# Side-chain swaps in a nanobody against an MmcQ/YjbR family protein

The target was an MmcQ/YjbR family DNA-binding protein from Alphaproteobacteria.

Target sequence: MTTRDLTNKICASLPGSENSDPWKDVGKSADHDGPRHDVWKIGGKMYACVGSKTPGVSVKTDSIETAQMLIDVGLGTKAPYFHRSWVLLNEDVDEDELRHRLIGAYKIIRGKLTKKAQAALPPFEG

Starting nanobody, numbered sequentially along the chain: QVQLVEYGGGSVQAGGYLRLSCVASGSVSSIRSMGWYRQAPGKERELVASISSSGSTRYADSVKGRFTISRDNAKNTVYLQMNSLKPEDTAVYYCAALPRYSPTSLYWGQGTQVTVSS

Binding was never measured, and all structures and effects described here were computational predictions.

## CDR1 and CDR3 around target Val73 and His100

Ser33→Gly in CDR1 was far superior to the starting design by the score and was carried forward. Neither residue more than grazed the target, but the binder's Ser50 now packed against target Met69 and Asp72, and its Ser52 against Val73, while framework Tyr37 left Met69. Removing the side chain probably let CDR2 settle against this helix.

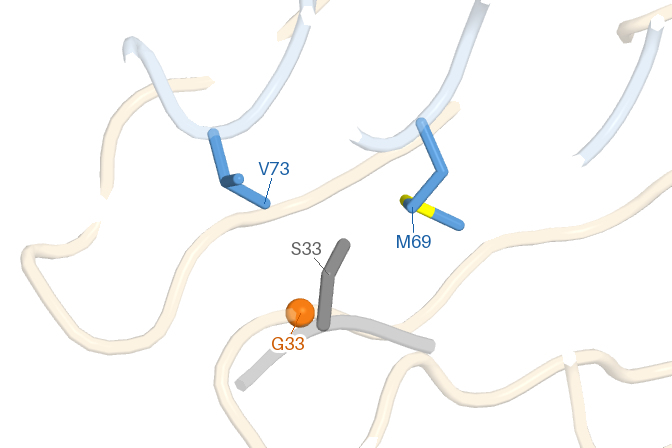
Ser33→Gly beside target Met69 and Val73, with the old side chain in gray, the new in orange and target residues in blue. Only one of the repeated predictions is pictured each time, with dashes for its possible hydrogen bonds; the text goes by what most predictions agree on, which may be fewer bonds.

Gly33→Leu/Thr104→Val was expected to reduce affinity greatly and was dropped. Leu33 added no real packing, and in CDR3, Val104 lost threonine's contact with target His100 and its backbone hydrogen bond to target Arg101. The binder shifted, possibly because leucine crowded the helix.

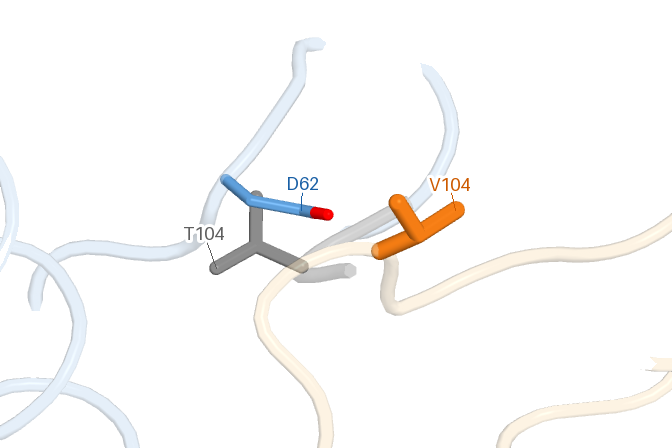
Thr104→Val near target Asp62, with the old binder superimposed on the new pose.

The mutant Arg32→Tyr/Arg100→Lys was inferior by the score to the best design so far. Tyr32 packed against target Val73, Leu75 and Glu97, but replaced the salt bridge to Glu97 with a hydrogen bond. Lys100 lost the bridge to target Asp94, and the binder's Tyr37, Ser50 and Leu98 each gave up a contact. Neither swap was kept.

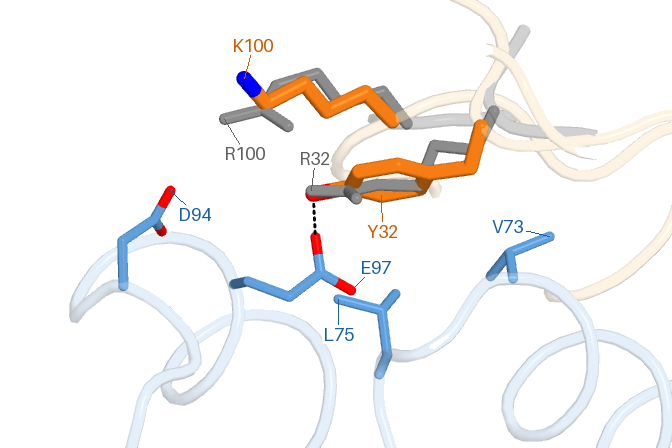
Arg32→Tyr/Arg100→Lys with target Val73, Leu75, Asp94 and Glu97.

Pro103→Tyr in CDR3 was expected to reduce affinity and was set aside. Proline had hardly reached the target, whereas the ring lay against its His100, Ile103 and Lys107. The binder's adjacent Thr104, however, lost its hold on target His100 and Arg101, which may have outweighed the gain.

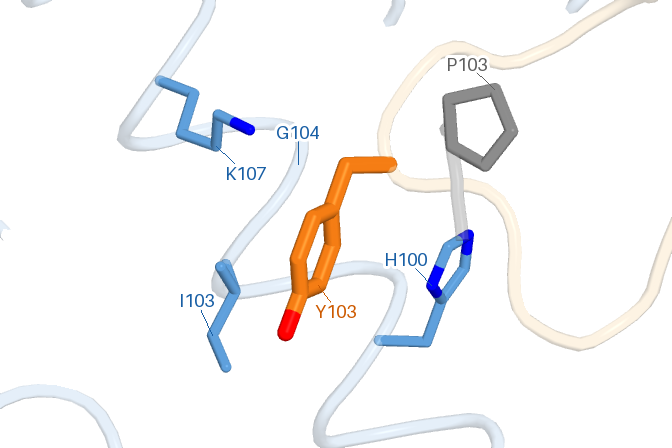
Pro103→Tyr with target His100, Ile103 and Lys107, the old binder superimposed on the new pose.

Arg32→Leu/Ser105→Gly was superior by the score and became the best design so far. Leu32 exchanged arginine's contacts with target Leu75 and Glu97 for nonpolar packing on Val73, while position 105 stayed peripheral. The binder's Tyr101 gained hydrogen bonds to target Asp94 and Glu97, although its Tyr37 and Ser50 lost contacts. CDR3 may have seated better, but the effects of the two swaps could not be separated.

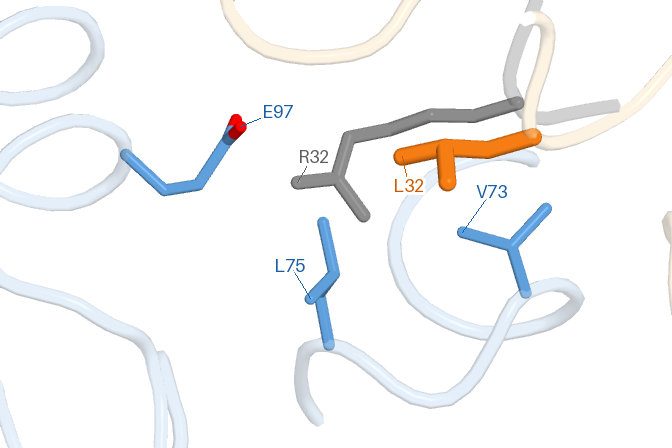
Arg32→Leu with target Val73, Leu75 and Glu97.

## CDR2 and CDR3 against the acidic helices

A large reduction in affinity was expected from Arg58→Ser/Tyr101→Gly, which was discarded. In CDR2, Arg58 had packed against target Gln68 and formed a salt bridge with Asp72, which serine scarcely reached. Tyr101 had covered target Asp94, Asp96, Glu97 and His100, whereas glycine offered only a backbone hydrogen bond to His100. Two separate patches were thus stripped at once.

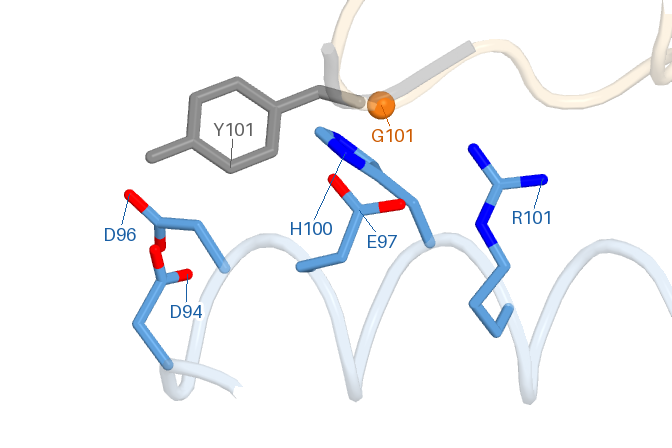
Tyr101→Gly with target Asp94, Asp96, Glu97 and His100.

Arg100→Ser/Pro103→Arg was about equivalent by the score and was not adopted. Ser100 gave up the salt bridge to target Asp94, while Arg103 added packing against target His100 and Ile103. Either the changes offset each other or neither mattered much.

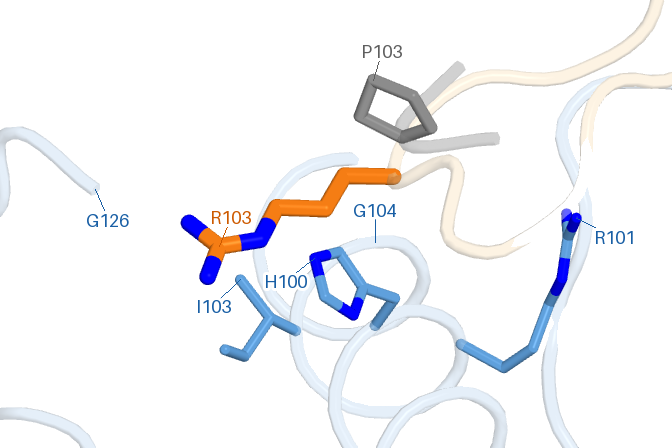
Pro103→Arg with target His100, Arg101 and Ile103.

Gly35→Ser/Leu106→Val was far inferior by the score and was dropped. Ser35, in CDR1, only brushed target Met69 and Val73. In CDR3, the shorter, β-branched Val106 still met target Glu65 and Met69 but lost leucine's packing and backbone hydrogen bond with Thr66. The pose moved, suggesting that one or both swaps disturbed a close fit.

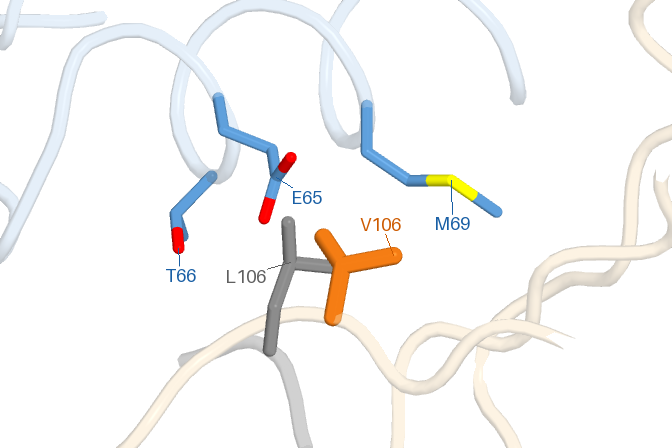
Leu106→Val with target Glu65, Thr66 and Met69.

Leu32→Arg/Arg58→Lys was expected to reduce affinity and was not retained. Arg32 left target Val73 for Leu75 and formed salt bridges with Asp94 and Glu97, while the binder's Tyr101 lost Asp94 and Asp96, perhaps through competition for that acidic patch. Lys58 kept the bridge to target Asp72 but not the packing on Gln68. Extra salt bridges did not compensate.

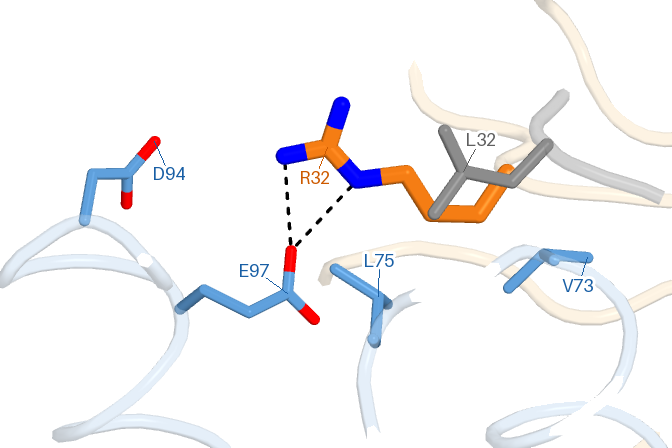
Leu32→Arg with target Val73, Leu75, Asp94 and Glu97.

By the score, Arg58→Glu/Leu98→Gly was far inferior, and it was discarded. No reliable binding arrangement emerged, so the explanation rested on the old contacts. Glutamate would put a negative charge opposite target Asp72, and glycine would remove the CDR3 leucine's nonpolar packing against target Met69 and Leu70.

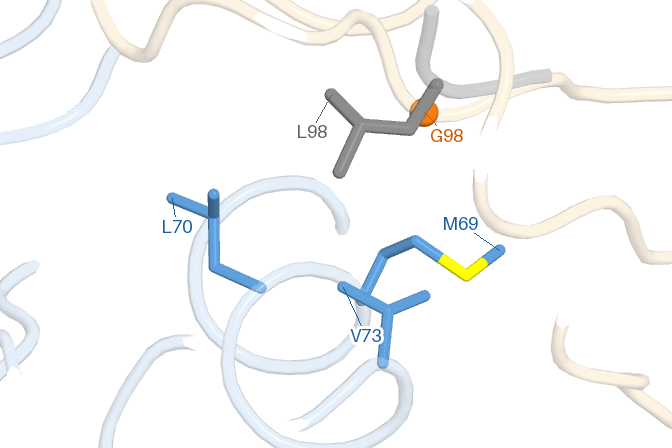
Leu98→Gly with target Met69, Leu70 and Val73, the mutant superimposed on the earlier pose.

## The CDR1–CDR2 face and the CDR3 loop

The mutant Gly33→Ser/Pro103→Ala was expected to reduce affinity and was set aside. Ala103 gained contact with target Ile103, and Ser33 only skimmed Met69 and Val73. The binder's Ser50 lost its hydrogen bond to target Asp72 and its Ser52 left Val73, consistent with a side chain at position 33 holding CDR2 away.

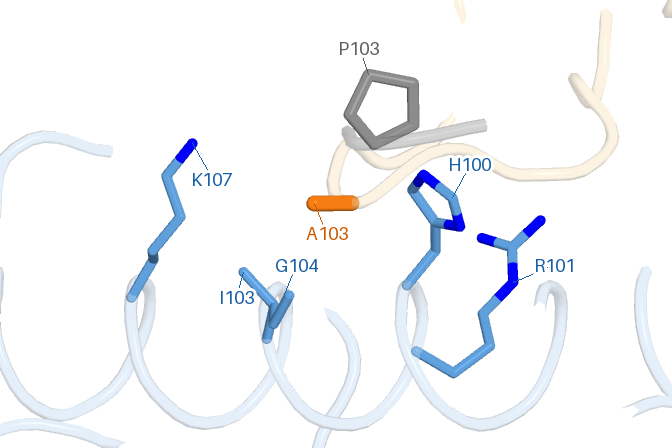
Pro103→Ala with target His100, Ile103 and Lys107.

Gly33→Phe/Ser52→Tyr was far inferior by the score and was dropped. The complex could not be modelled with confidence. Gly33 and Ser52 had both faced target Val73, where two aromatic rings probably had too little room.

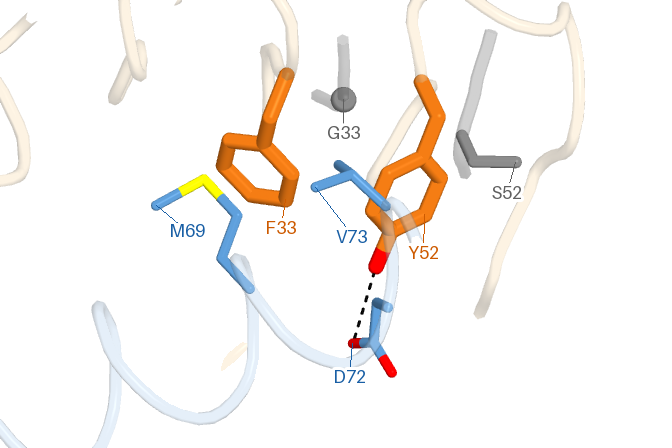
Gly33→Phe/Ser52→Tyr with target Met69, Asp72 and Val73.

Reduced affinity was expected for Gly33→Ser/Ser102→Asp, which was not kept. Asp102 preserved serine's backbone hydrogen bond to target Arg101 without forming a salt bridge. Ser33 packed against target Met69, but CDR2 again lost contacts with Asp72 and Val73. That recurrence suggested position 33 as the more likely cause.

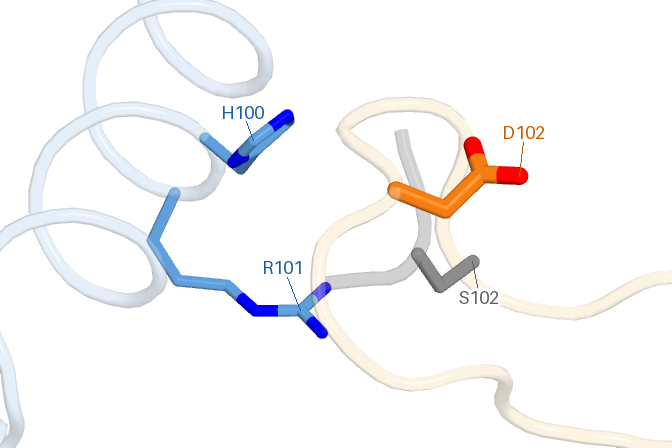
Ser102→Asp with target His100 and Arg101.

Pro99→Leu/Pro103→Tyr was expected to enhance affinity and replaced the best design so far. Pro99 had made no consistent contact, whereas Leu99 hydrogen-bonded through its backbone to target Arg101. Tyr103 packed against target His100 and Ile103, and the binder's Ser50 and Leu98 gained Met69 and Val73, respectively. Unlike in the earlier Tyr103 mutant, Thr104 kept its backbone bond. Replacing Pro99 may have let the loop accommodate the ring, although Leu32 and Gly105 had also been introduced in the meantime.

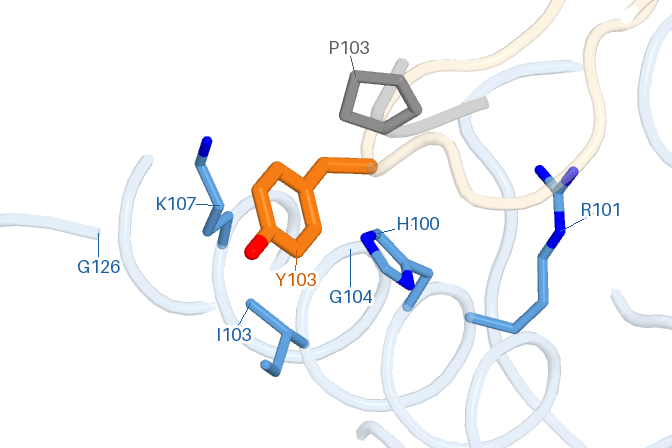
Pro103→Tyr with target His100, Arg101 and Ile103.

## CDR3 and CDR1 around target Met69 and Arg101

Thr104→Ile left the expected affinity essentially unchanged, and threonine was retained. Isoleucine lost the backbone hydrogen bond to target Arg101, so that bond appeared dispensable in this design. Tolerance of a nonpolar, β-branched residue here also suggested that Leu33 had been the greater problem in the Gly33→Leu/Thr104→Val mutant.

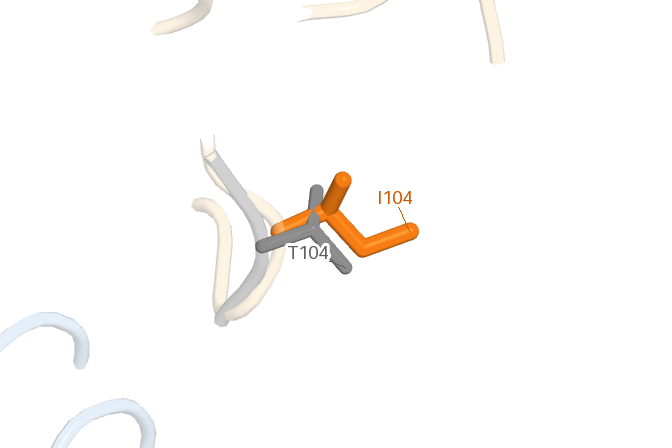
Thr104→Ile, with no target residue near enough to be drawn.

Leu98→Lys was far inferior by the score and was discarded. Leucine had packed against target Met69, Leu70 and Val73. Lysine instead lay along Thr66 and Met69 and formed a salt bridge with Asp62, while the pose shifted and the binder's Tyr37, Ser50 and Ser52 lost contacts. A charged group was probably a poor match for this hydrophobic patch.

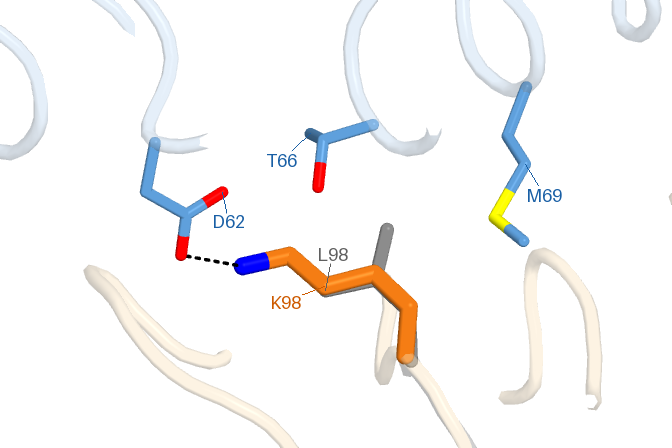
Leu98→Lys with target Asp62, Thr66 and Met69, the old binder superimposed on the new pose.

Gly35→Asp was expected to reduce affinity and was dropped. Aspartate pressed against target Met69, which glycine had only skirted, but the binder's Ser50 lost that methionine and its Leu106 lost the backbone bond to target Thr66. Together with the Ser35 mutant, this suggested little room for a side chain, and a carboxylate would also be costly to bury.

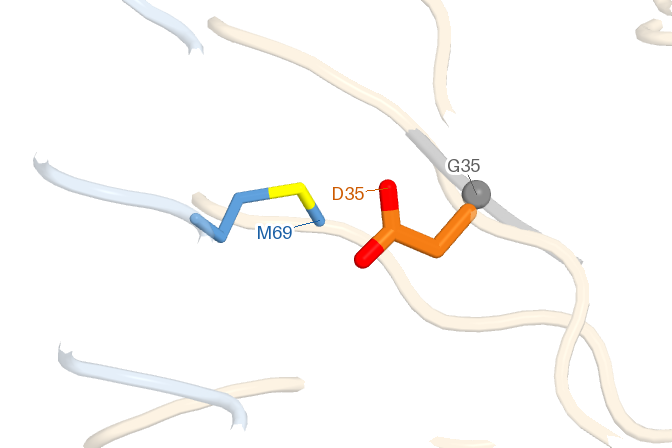
Gly35→Asp with target Met69.

Tyr101→Leu was comparable by the score, and tyrosine stayed. Leucine lost the contacts with target Asp94 and the backbone bond to His100, but still packed against Asp96, Glu97 and His100 and kept the backbone bond to Glu97. Covering this surface appeared to matter more than the tyrosine hydroxyl.

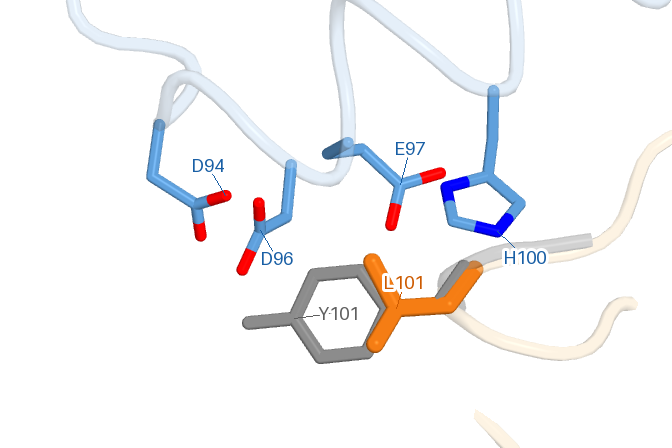
Tyr101→Leu with target Asp94, Asp96, Glu97 and His100.

## The resulting interface

The best design overall carried Arg32→Leu/Ser33→Gly/Pro99→Leu/Pro103→Tyr/Ser105→Gly. It was far superior to the starting nanobody by the score, and its interface was predicted with confidence.

Final sequence: QVQLVEYGGGSVQAGGYLRLSCVASGSVSSILGMGWYRQAPGKERELVASISSSGSTRYADSVKGRFTISRDNAKNTVYLQMNSLKPEDTAVYYCAALLRYSYTGLYWGQGTQVTVSS

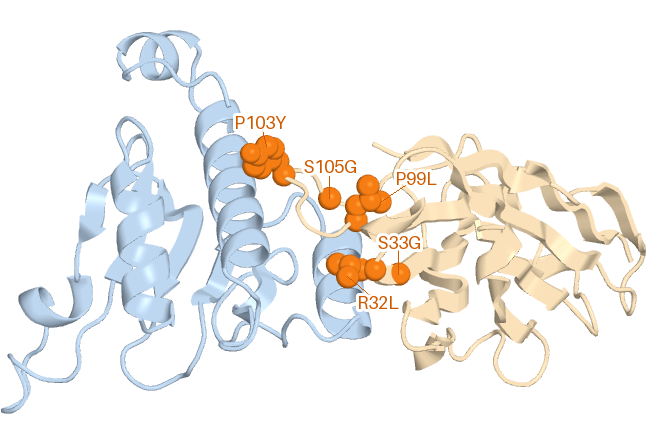
The whole final complex, with the target in pale blue, the binder in pale orange and side chains differing from the start as orange spheres.

The predictions favored a close, hydrophobic fit against the target helix bearing Met69, Leu70 and Val73. Binder Leu98 was central to it, flanked by Leu32 on Val73 and Leu106 on Glu65, Thr66 and Met69, with framework Tyr37 and Trp108 meeting Glu65. Glycine was preferred at binder positions 33 and 35, apparently leaving room for the small Ser50 and Ser52 to reach the helix. Arg58 supplied a positive charge opposite target Asp72, although it was never varied alone.

On the target helix spanning Asp96 to Ile103, the predictions favored a sizeable side chain at binder position 101, with tyrosine and leucine serving about equally. Tyr103 was favored only in the design that also carried Leu32, Leu99 and Gly105, while position 104 accepted threonine or isoleucine. The changes to avoid were added bulk at positions 33 and 35, a charge at 98 and, on evidence from paired swaps only, a ring at 52, an acid at 58 or shorter side chains at 106 and, as far as glycine, at 101. New salt bridges brought no predicted benefit when they came at the expense of existing packing.